# Designing a nanobody against Brassinosteroid insensitive 1-associated receptor kinase 1

The target is Brassinosteroid insensitive 1-associated receptor kinase 1, from Pentapetalae.

Target sequence: MLNLGNNNLSGTIPNSIGFLADLQSLNLYGNKFSGQIPFSIQNCTQLVKLDLSSNNLDGSVPTWIGTSLSKLKFLILRSNKLSGEISSALCQLSSLQILDLSDNRFTGIIPWCVTISLQ

Starting nanobody, numbered sequentially along the chain: EVQLVESGGGLVQPGGSLRLSCAASGRISDTYNGGWFRQAPGKGRELVASISWDGRSTYYPDSVEGRFTISRDNAKRMVYLQMNSLRAEDTAVYYCAAIETLAPGVFRFYWGQGTQVTVSS

Predicted structure:
């Protein structure tokens, strides 16, 4: 478990976090992190909880969250500057219990596994 | 506590049919969307059907469209999956799911324990 929530941390989330391959909980909520969700987090395949809420993160929700983090139960991304469409790859999260994407800049269609849309 | 209990799985020959049932109990809202997922050995879990809380909208991936039909009976808190023209590739554990919208952009998922469907001659 790594919990650095409610601090004044800034800059980007370091790629070295991916070396924590056995990490089950990553909690960086309530900081001033910027930039995109780092690719190296896909190496943390044991993650059950990923909470990056209340930061200044941008870019899209990466597809590898759906394809690589199969044990996720809690994906909390609220209150960032995330944008783009939400990938249907999130539908592969078969252990998911809570998904919070609120208060971001997403566009387009919410994946059909979450809502009935488009079809 | 919310519980989803699947039933109706079993062994069937290719071309056959099965009807899966999912009973919801506990304190779940009346506005949950229903879904059926399946997982074959060595593969990830995939969505095979979903239905809106009011039953008016459904979705099927290409692999099952035209063969599977999802339906629901909200008075009984049931979601069903009618599976016709079954193929060996449909062999999997089938899980029902309920998806509540807690707030705009915030979703809660409930999962059943699964029921085995085996299609073999």
């Amino acid at each position: 478990m790594l919990n650095l929530g409610n601090n004044n941390l800034s800059g980007t989330i370091p790629n070295s976090i991916g070396f924590l391959a056995d990490l089950q909980s990553l909690n960086l909520y309530g900081n001033k992190f910027s930039g995109q969700i780092p690719f190296s987090i896909q190496n943390c395949t044991q993650l059950v909880k990923l909470d990056l809420s209340s930061n200044n993160l941008d870019g899209s929700v990466p597809t590898w969250i759906g394809t690589s983090l199969s044990k996720l139960k809690f994906l909390i991304l609220r209150s960032n500057k995330l944008s783009g469409e939400i990938s249907s790859a999130l539908c592969q999260l078969s252990s998911l219990q809570i998904l919070d994407l609120s208060d971001n800049r997403f566009t387009g269609i919410i994946p059909w596994c979450v809502t009935i849309s488009l079809q | 506590e919310v519980q989803l209990v699947e039933s109706g799985g079993g062994l069937v020959q290719p071309g056959g049919s099965l009807r899966l049932s999912c009973a919801a109990s506990g304190r779940i809202s009346d506005t949950y969307n229903g879904g059926w997922f399946r997982q074959a050995p060595g593969k990830g879990r995939e969505l095979v059907a979903s239905i809106s809380w009011d039953g008016r909208s459904t979705y099927y991936p290409d692999s099952v469209e035209g063969r599977f039909t999802i339906s629901r009976d909200n008075a009984k808190r049931m979601v069903y999956l009618q599976m016709n023209s079954l193929r060996a590739e449909d062999t999997a554990v089938y899980y029902c799911a309920a998806i509540e919208t807690l707030a705009p952009g915030v979703f809660r998922f409930y999962w059943g324990q699964g029921t085995q469907v085996t299609v073999s001659s």

All structures and binding outcomes here are computed predictions, not measurements.

## CDR1 and CDR2

Does Y32W hurt binding, given that the binder's Tyr32 in CDR1 makes no steady contact with the target? No, predicted binding is essentially unchanged. Tryptophan also stays clear of the target, so the larger ring seems to have little to offer. The starting design remains the reference for the next step.

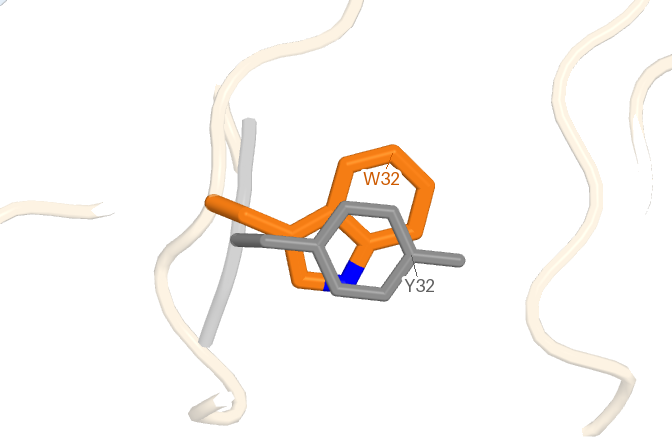
Y32W, with no target residue near enough to draw; close-ups show the old side chain in gray, the new in orange and target residues in blue. The close-ups each come from a single predicted structure, whose polar contacts are dashed; the discussion ignores those that don't recur across predictions.

The binder's Ser50 in CDR2 rests against target Ile116. Is S50M predicted to improve on the reference? Yes, and it becomes the new reference. Methionine only brushes target Trp112 and Ile116, so the contacts explain little, though a flexible, nonpolar side chain may suit these greasy neighbors.

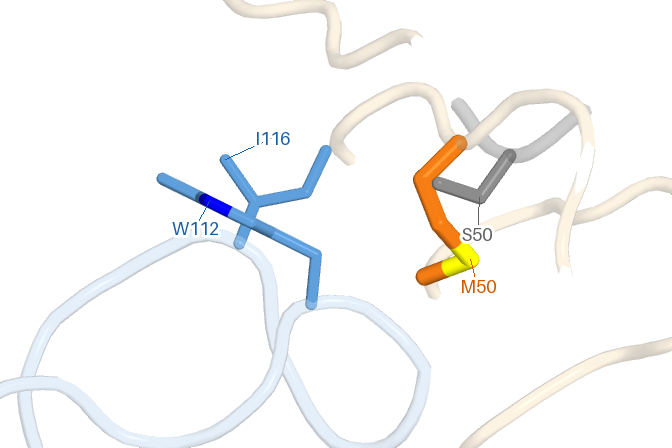
S50M with target Trp112 and Ile116.

Ser57, also in the binder's CDR2, leans on target Ile116 too. Does S57G make a weaker or stronger partner? Neither, by the prediction, so serine stays. Glycine keeps only a faint contact with Ile116, suggesting that this side chain contributes little.

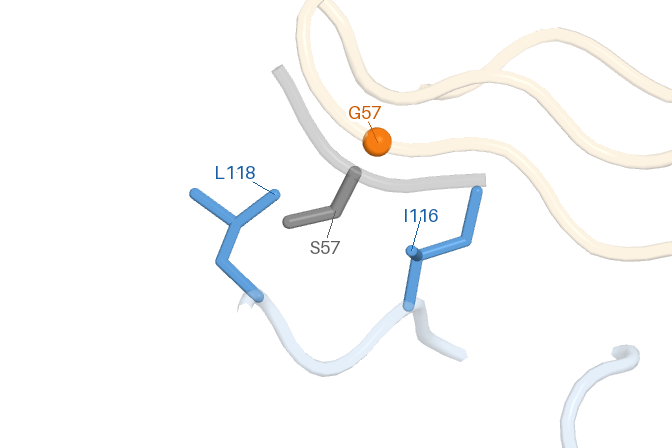
S57G with target Ile116 and Leu118.

## The CDR3 strand and the patch around target Trp112

In CDR3, the binder's Phe109 packs against target Leu96, Gln97 and Val114, and shares a backbone hydrogen bond with Gln97. Does F109S hurt binding? Yes, the predicted loss is large, and the change is dropped. The binder no longer settles into a convincing position on the target. Serine probably cannot replace the ring that covers this largely nonpolar spot.

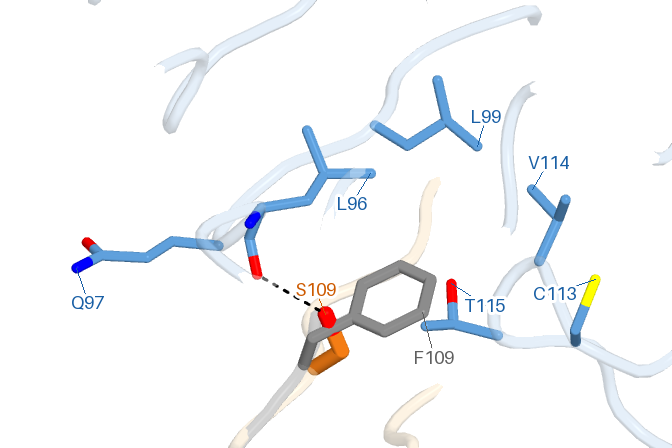
F109S with target Leu96, Gln97, Leu99, Cys113, Val114 and Thr115.

The binder's Met50 grazes target Trp112 and Ile116, while Ser57 rests on Ile116. Is M50Y with S57G expected to be an improvement? No, it is a setback, and neither is kept. Tyr50 packs against Trp112, but Gly57 loses touch with the target. Binder Phe37 also loses target Cys113, and binder Phe109 loses target Val114. Since S57G alone is neutral, the rigid tyrosine is the likelier cause, perhaps by displacing its neighbors.

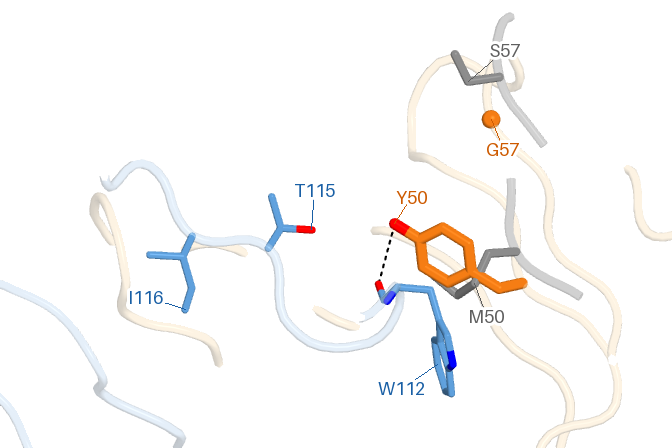
M50Y and S57G with target Trp112, Thr115 and Ile116.

The binder's Ser52 in CDR2 lightly touches target Ile116, and its Arg108 in CDR3 lies against target Ile98. Do S52T and R108Y together make a weaker or stronger partner? Weaker, the prediction says, so both are set aside. Thr52 grazes target Thr115, Tyr108 still lies on Ile98, and binder Met50 gains target Cys113. These contacts do not explain the loss, and neither change can be singled out.

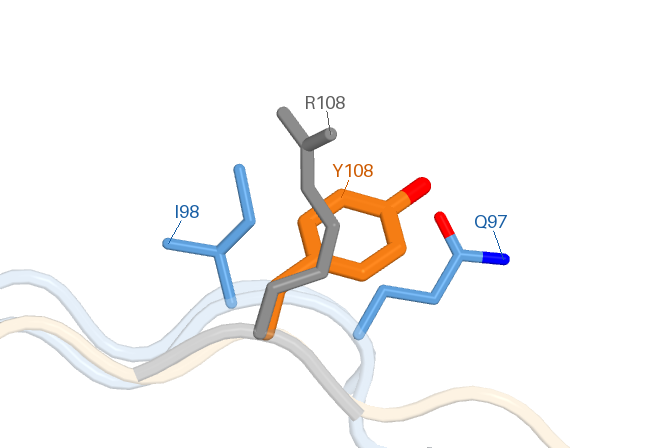
R108Y with target Gln97 and Ile98.

Does Y59W hurt binding, where the binder's Tyr59 in CDR2 packs against target Trp112? Yes, predicted binding falls, and tyrosine stays. Tryptophan still meets Trp112, and binder Met50 picks up target Cys113. The bulkier ring may fit less comfortably, although no lost contact shows this.

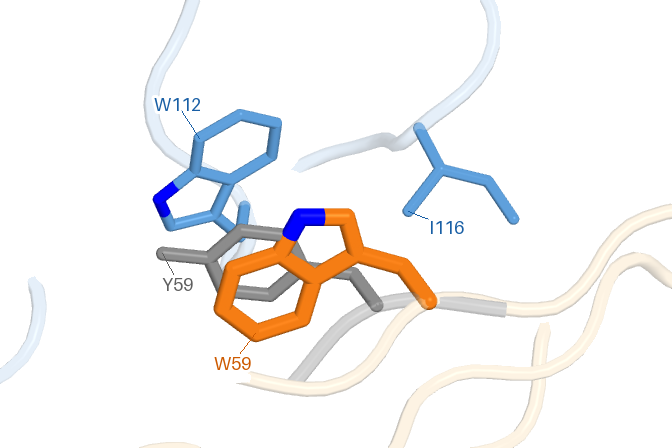
Y59W with target Trp112 and Ile116.

## The CDR3 loop and its CDR2 neighbors

The binder's Gly105 in CDR3 forms a backbone hydrogen bond with target Leu101. Is G105L predicted to improve on the reference? Yes, by a wide margin, and it joins Met50 in the new reference. Leucine keeps the bond and adds packing against target Leu101 and Ile110. It probably buries a hydrophobic patch that glycine leaves uncovered.

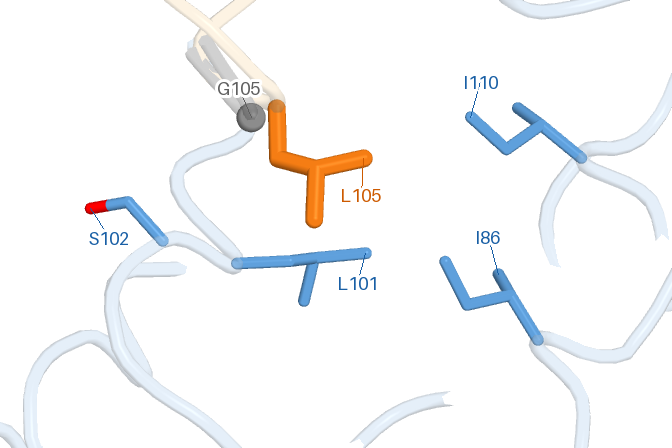
G105L with target Ile86, Leu101, Ser102 and Ile110.

With Leu105 in place, the binder's Met50 still only brushes target Trp112 and Ile116. Does M50S make a weaker or stronger partner? Much weaker in the model, so methionine stays. Serine grazes the same two residues, and binder Ser52 gains packing on Ile116. The contacts do not account for so large a drop, but methionine now outperforms serine in two backgrounds, perhaps by filling space better.

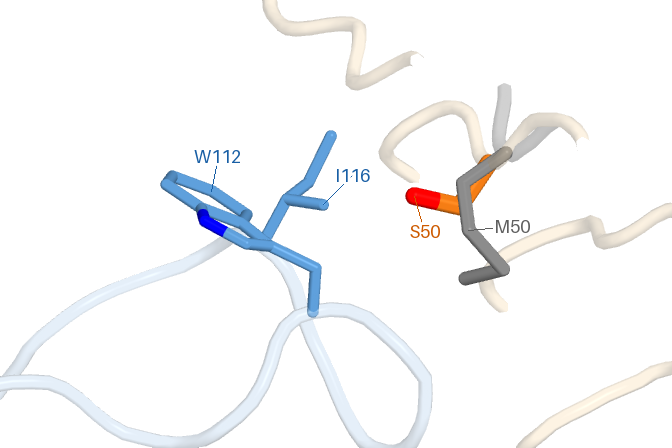
M50S with target Trp112 and Ile116.

Does R108Q hurt binding, given that the binder's Arg108 lies across target Ile98? Yes, binding is predicted to weaken, and arginine is retained. Glutamine keeps the Ile98 contact and even adds a hydrogen bond to the backbone of target Gln97. Arginine's length or charge may matter, but the contacts leave the reason open. An extra hydrogen bond does not guarantee a gain.

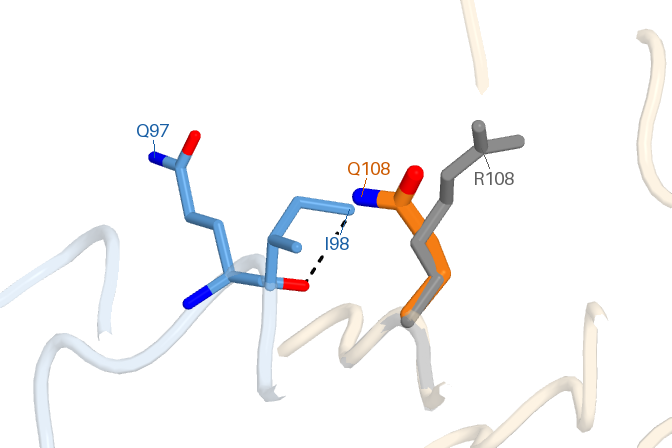
R108Q with target Gln97 and Ile98.

The binder's Leu105 packs against target Leu101 and Ile110, and its Phe107 against target Leu99 and Val114, with backbone bonds to Leu101 and Leu99 respectively. Is L105G with F107Y expected to be an improvement? No, it falls behind, and the reference stands. Tyr107 preserves phenylalanine's contacts, while Gly105 keeps only its backbone bond. Losing the leucine's packing is a plausible cause, and tyrosine's own effect remains unclear.

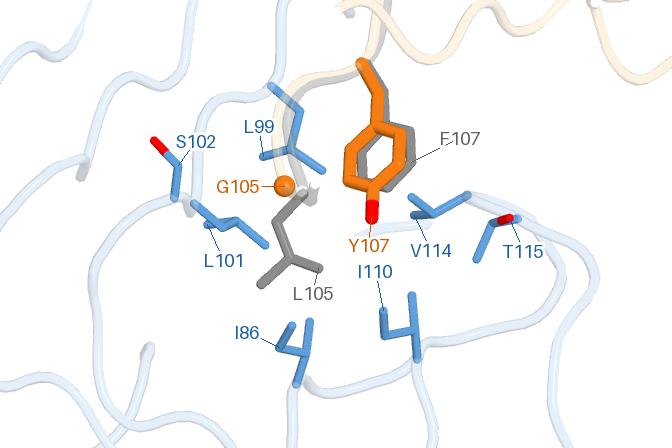
L105G and F107Y with target Ile86, Leu99, Leu101, Ile110 and Val114.

The binder's Leu102 in CDR3 makes only glancing contact with target Ile98. Does L102G make a weaker or stronger partner? Far weaker, as modelled, and it is discarded. Glycine has no steady target contact, but so small a loss hardly explains the result. Leucine may support the loop's shape, which a flexible glycine could loosen.

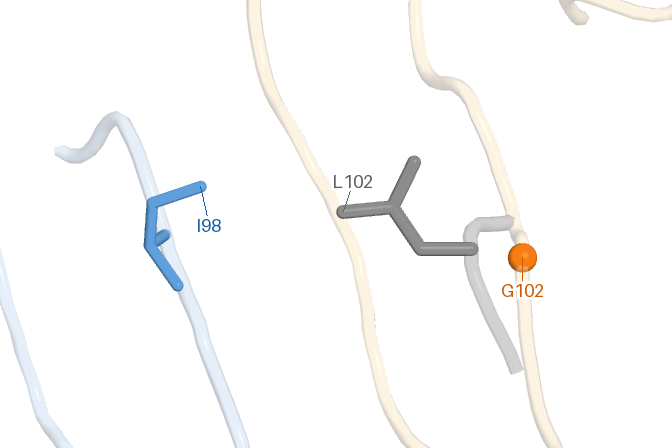
L102G with target Ile98.

The binder's Arg56 in CDR2 has no lasting target contact, and its Pro104 in CDR3 just reaches target Ser102. Do R56G and P104R together hurt binding? No, predicted binding is about the same, and neither is adopted. Gly56 stays off the target and Arg104 just reaches Ser102. Both positions seem peripheral, though opposing effects could cancel.

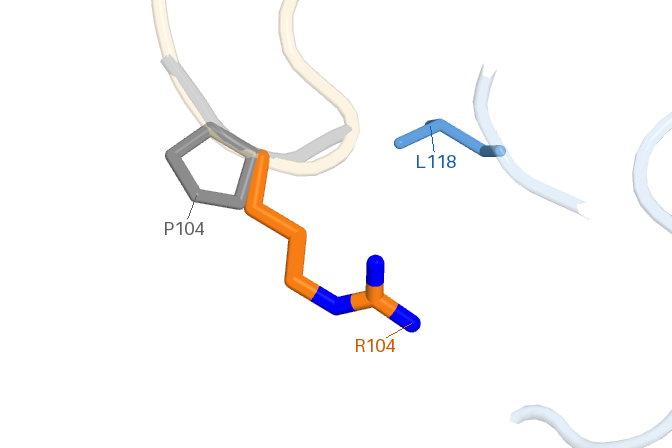
P104R with target Leu118.

In the binder's CDR2, Thr58 skims target Ile116 and Tyr59 sits against target Trp112. Is T58V with Y59E predicted to improve on the reference? No, it does worse and is left behind. Val58 still skims Ile116, and Glu59 packs against both Trp112 and Ile116. Binder Met50 and Pro61 gain packing on Trp112, as does binder Trp111 on target Ser94. A charge against nonpolar side chains may cost more than these contacts return, but the two changes cannot be separated.

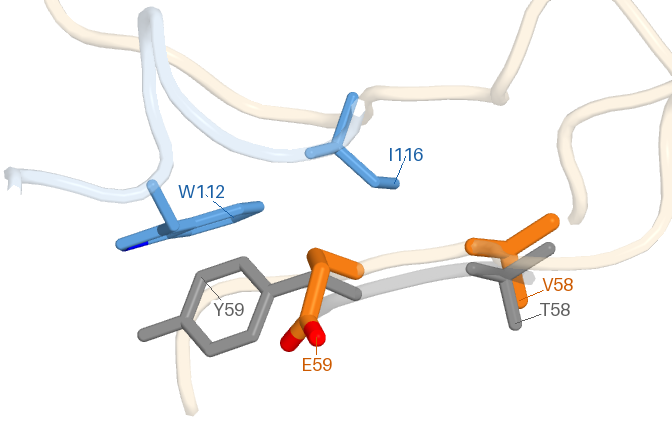
T58V and Y59E with target Trp112 and Ile116.

## CDR1 and the ends of the CDR3 strand

The binder's Asn33 in CDR1 lightly touches target Thr115 and Ile116. Its Phe109 packs against target Leu96, Gln97 and Val114, with a backbone bond to Gln97. Do N33D and F109Y together make a weaker or stronger partner? Stronger, by the prediction, and both enter the reference.

Asp33 packs against Ile116 and hydrogen-bonds to target Ser117. Tyr109 keeps the Leu96 and Gln97 contacts and trades packing on Val114 for a hydrogen bond to its backbone. Binder Arg45 gains a backbone hydrogen bond to target Gln92, and binder Met50 packs against target Thr115. Adding polar partners while keeping the ring may be what helps, though neither change can take the credit alone.

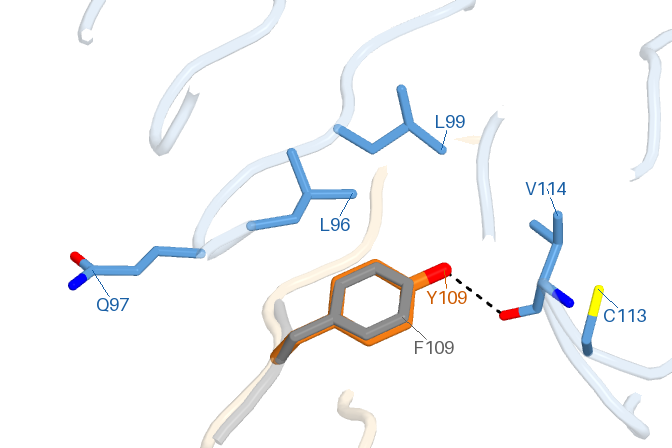
F109Y with target Leu96, Gln97, Leu99, Cys113 and Val114.

In this reference, the binder's Leu105 still covers target Leu101 and Ile110. Does L105G alone hurt binding? Yes, predicted binding drops, so leucine stays. The backbone bond to Leu101 survives, but both packing contacts vanish, as does the bond from binder Arg45 to target Gln92. This supports the idea that the side chain itself matters.

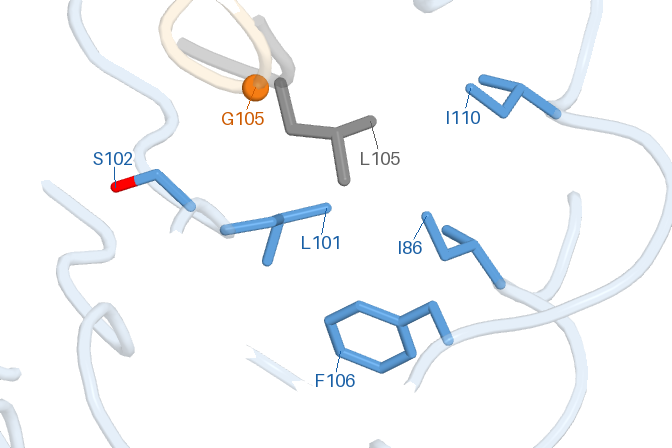
L105G with target Ile86, Leu101, Ser102, Phe106 and Ile110.

Is L105V, at that same binder position over target Leu101 and Ile110, expected to be an improvement? No, it is a setback and is not kept. Valine retains the backbone bond and the packing on Leu101 but misses Ile110. One carbon shorter, it probably cannot span the patch.

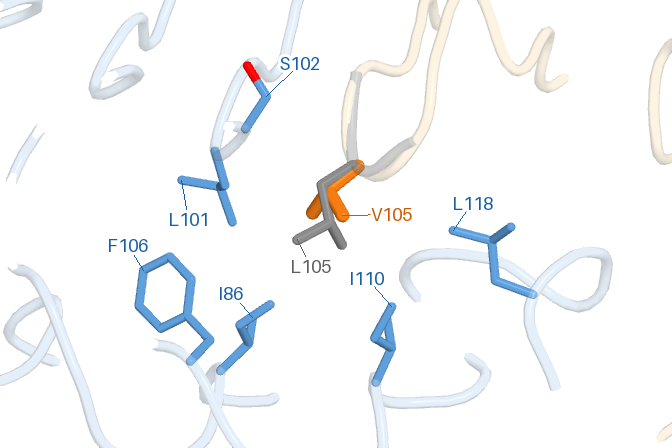
L105V with target Ile86, Leu101, Ser102, Phe106, Ile110 and Leu118.

## The whole interface

The best design carries N33D, S50M, G105L and F109Y. It is predicted to bind far better than the starting nanobody, with a confidently modelled interface.

Final sequence: EVQLVESGGGLVQPGGSLRLSCAASGRISDTYDGGWFRQAPGKGRELVAMISWDGRSTYYPDSVEGRFTISRDNAKRMVYLQMNSLRAEDTAVYYCAAIETLAPLVFRYYWGQGTQVTVSS

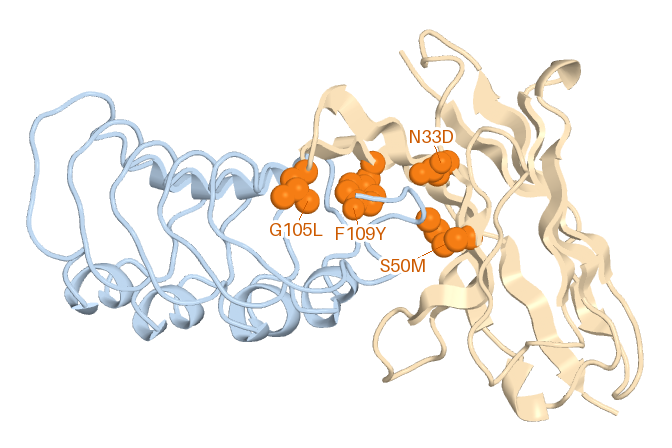
The final complex, with the target in pale blue, the binder in pale orange and side chains that differ from the start as orange spheres.

What does this target want from a binder? The predictions favor a CDR3 that pairs with the target's backbone, with binder positions 105, 107 and 109 bonding to target Leu101, Leu99 and Gln97. Position 105 does best with leucine, long enough to reach target Ile110. Position 109 appears to need an aromatic ring, and Phe107 covers nonpolar target Leu99 and Val114. Binder Arg108 and Leu102 are worth preserving.

Along target Trp112 to Ser117, the predictions favor the binder's flexible Met50 and aromatic Tyr59, with Asp33 supported only in combination with Tyr109. Framework Phe37, Arg45, Leu47 and Trp111 also contact the target, but are untested.

The predictions argue against shrinking binder positions 50, 102, 105 or 109, against glutamine at 108 or tryptophan at 59, and probably against tyrosine at 50. The changes tried at binder positions 32, 56, 57 and 104 make little predicted difference.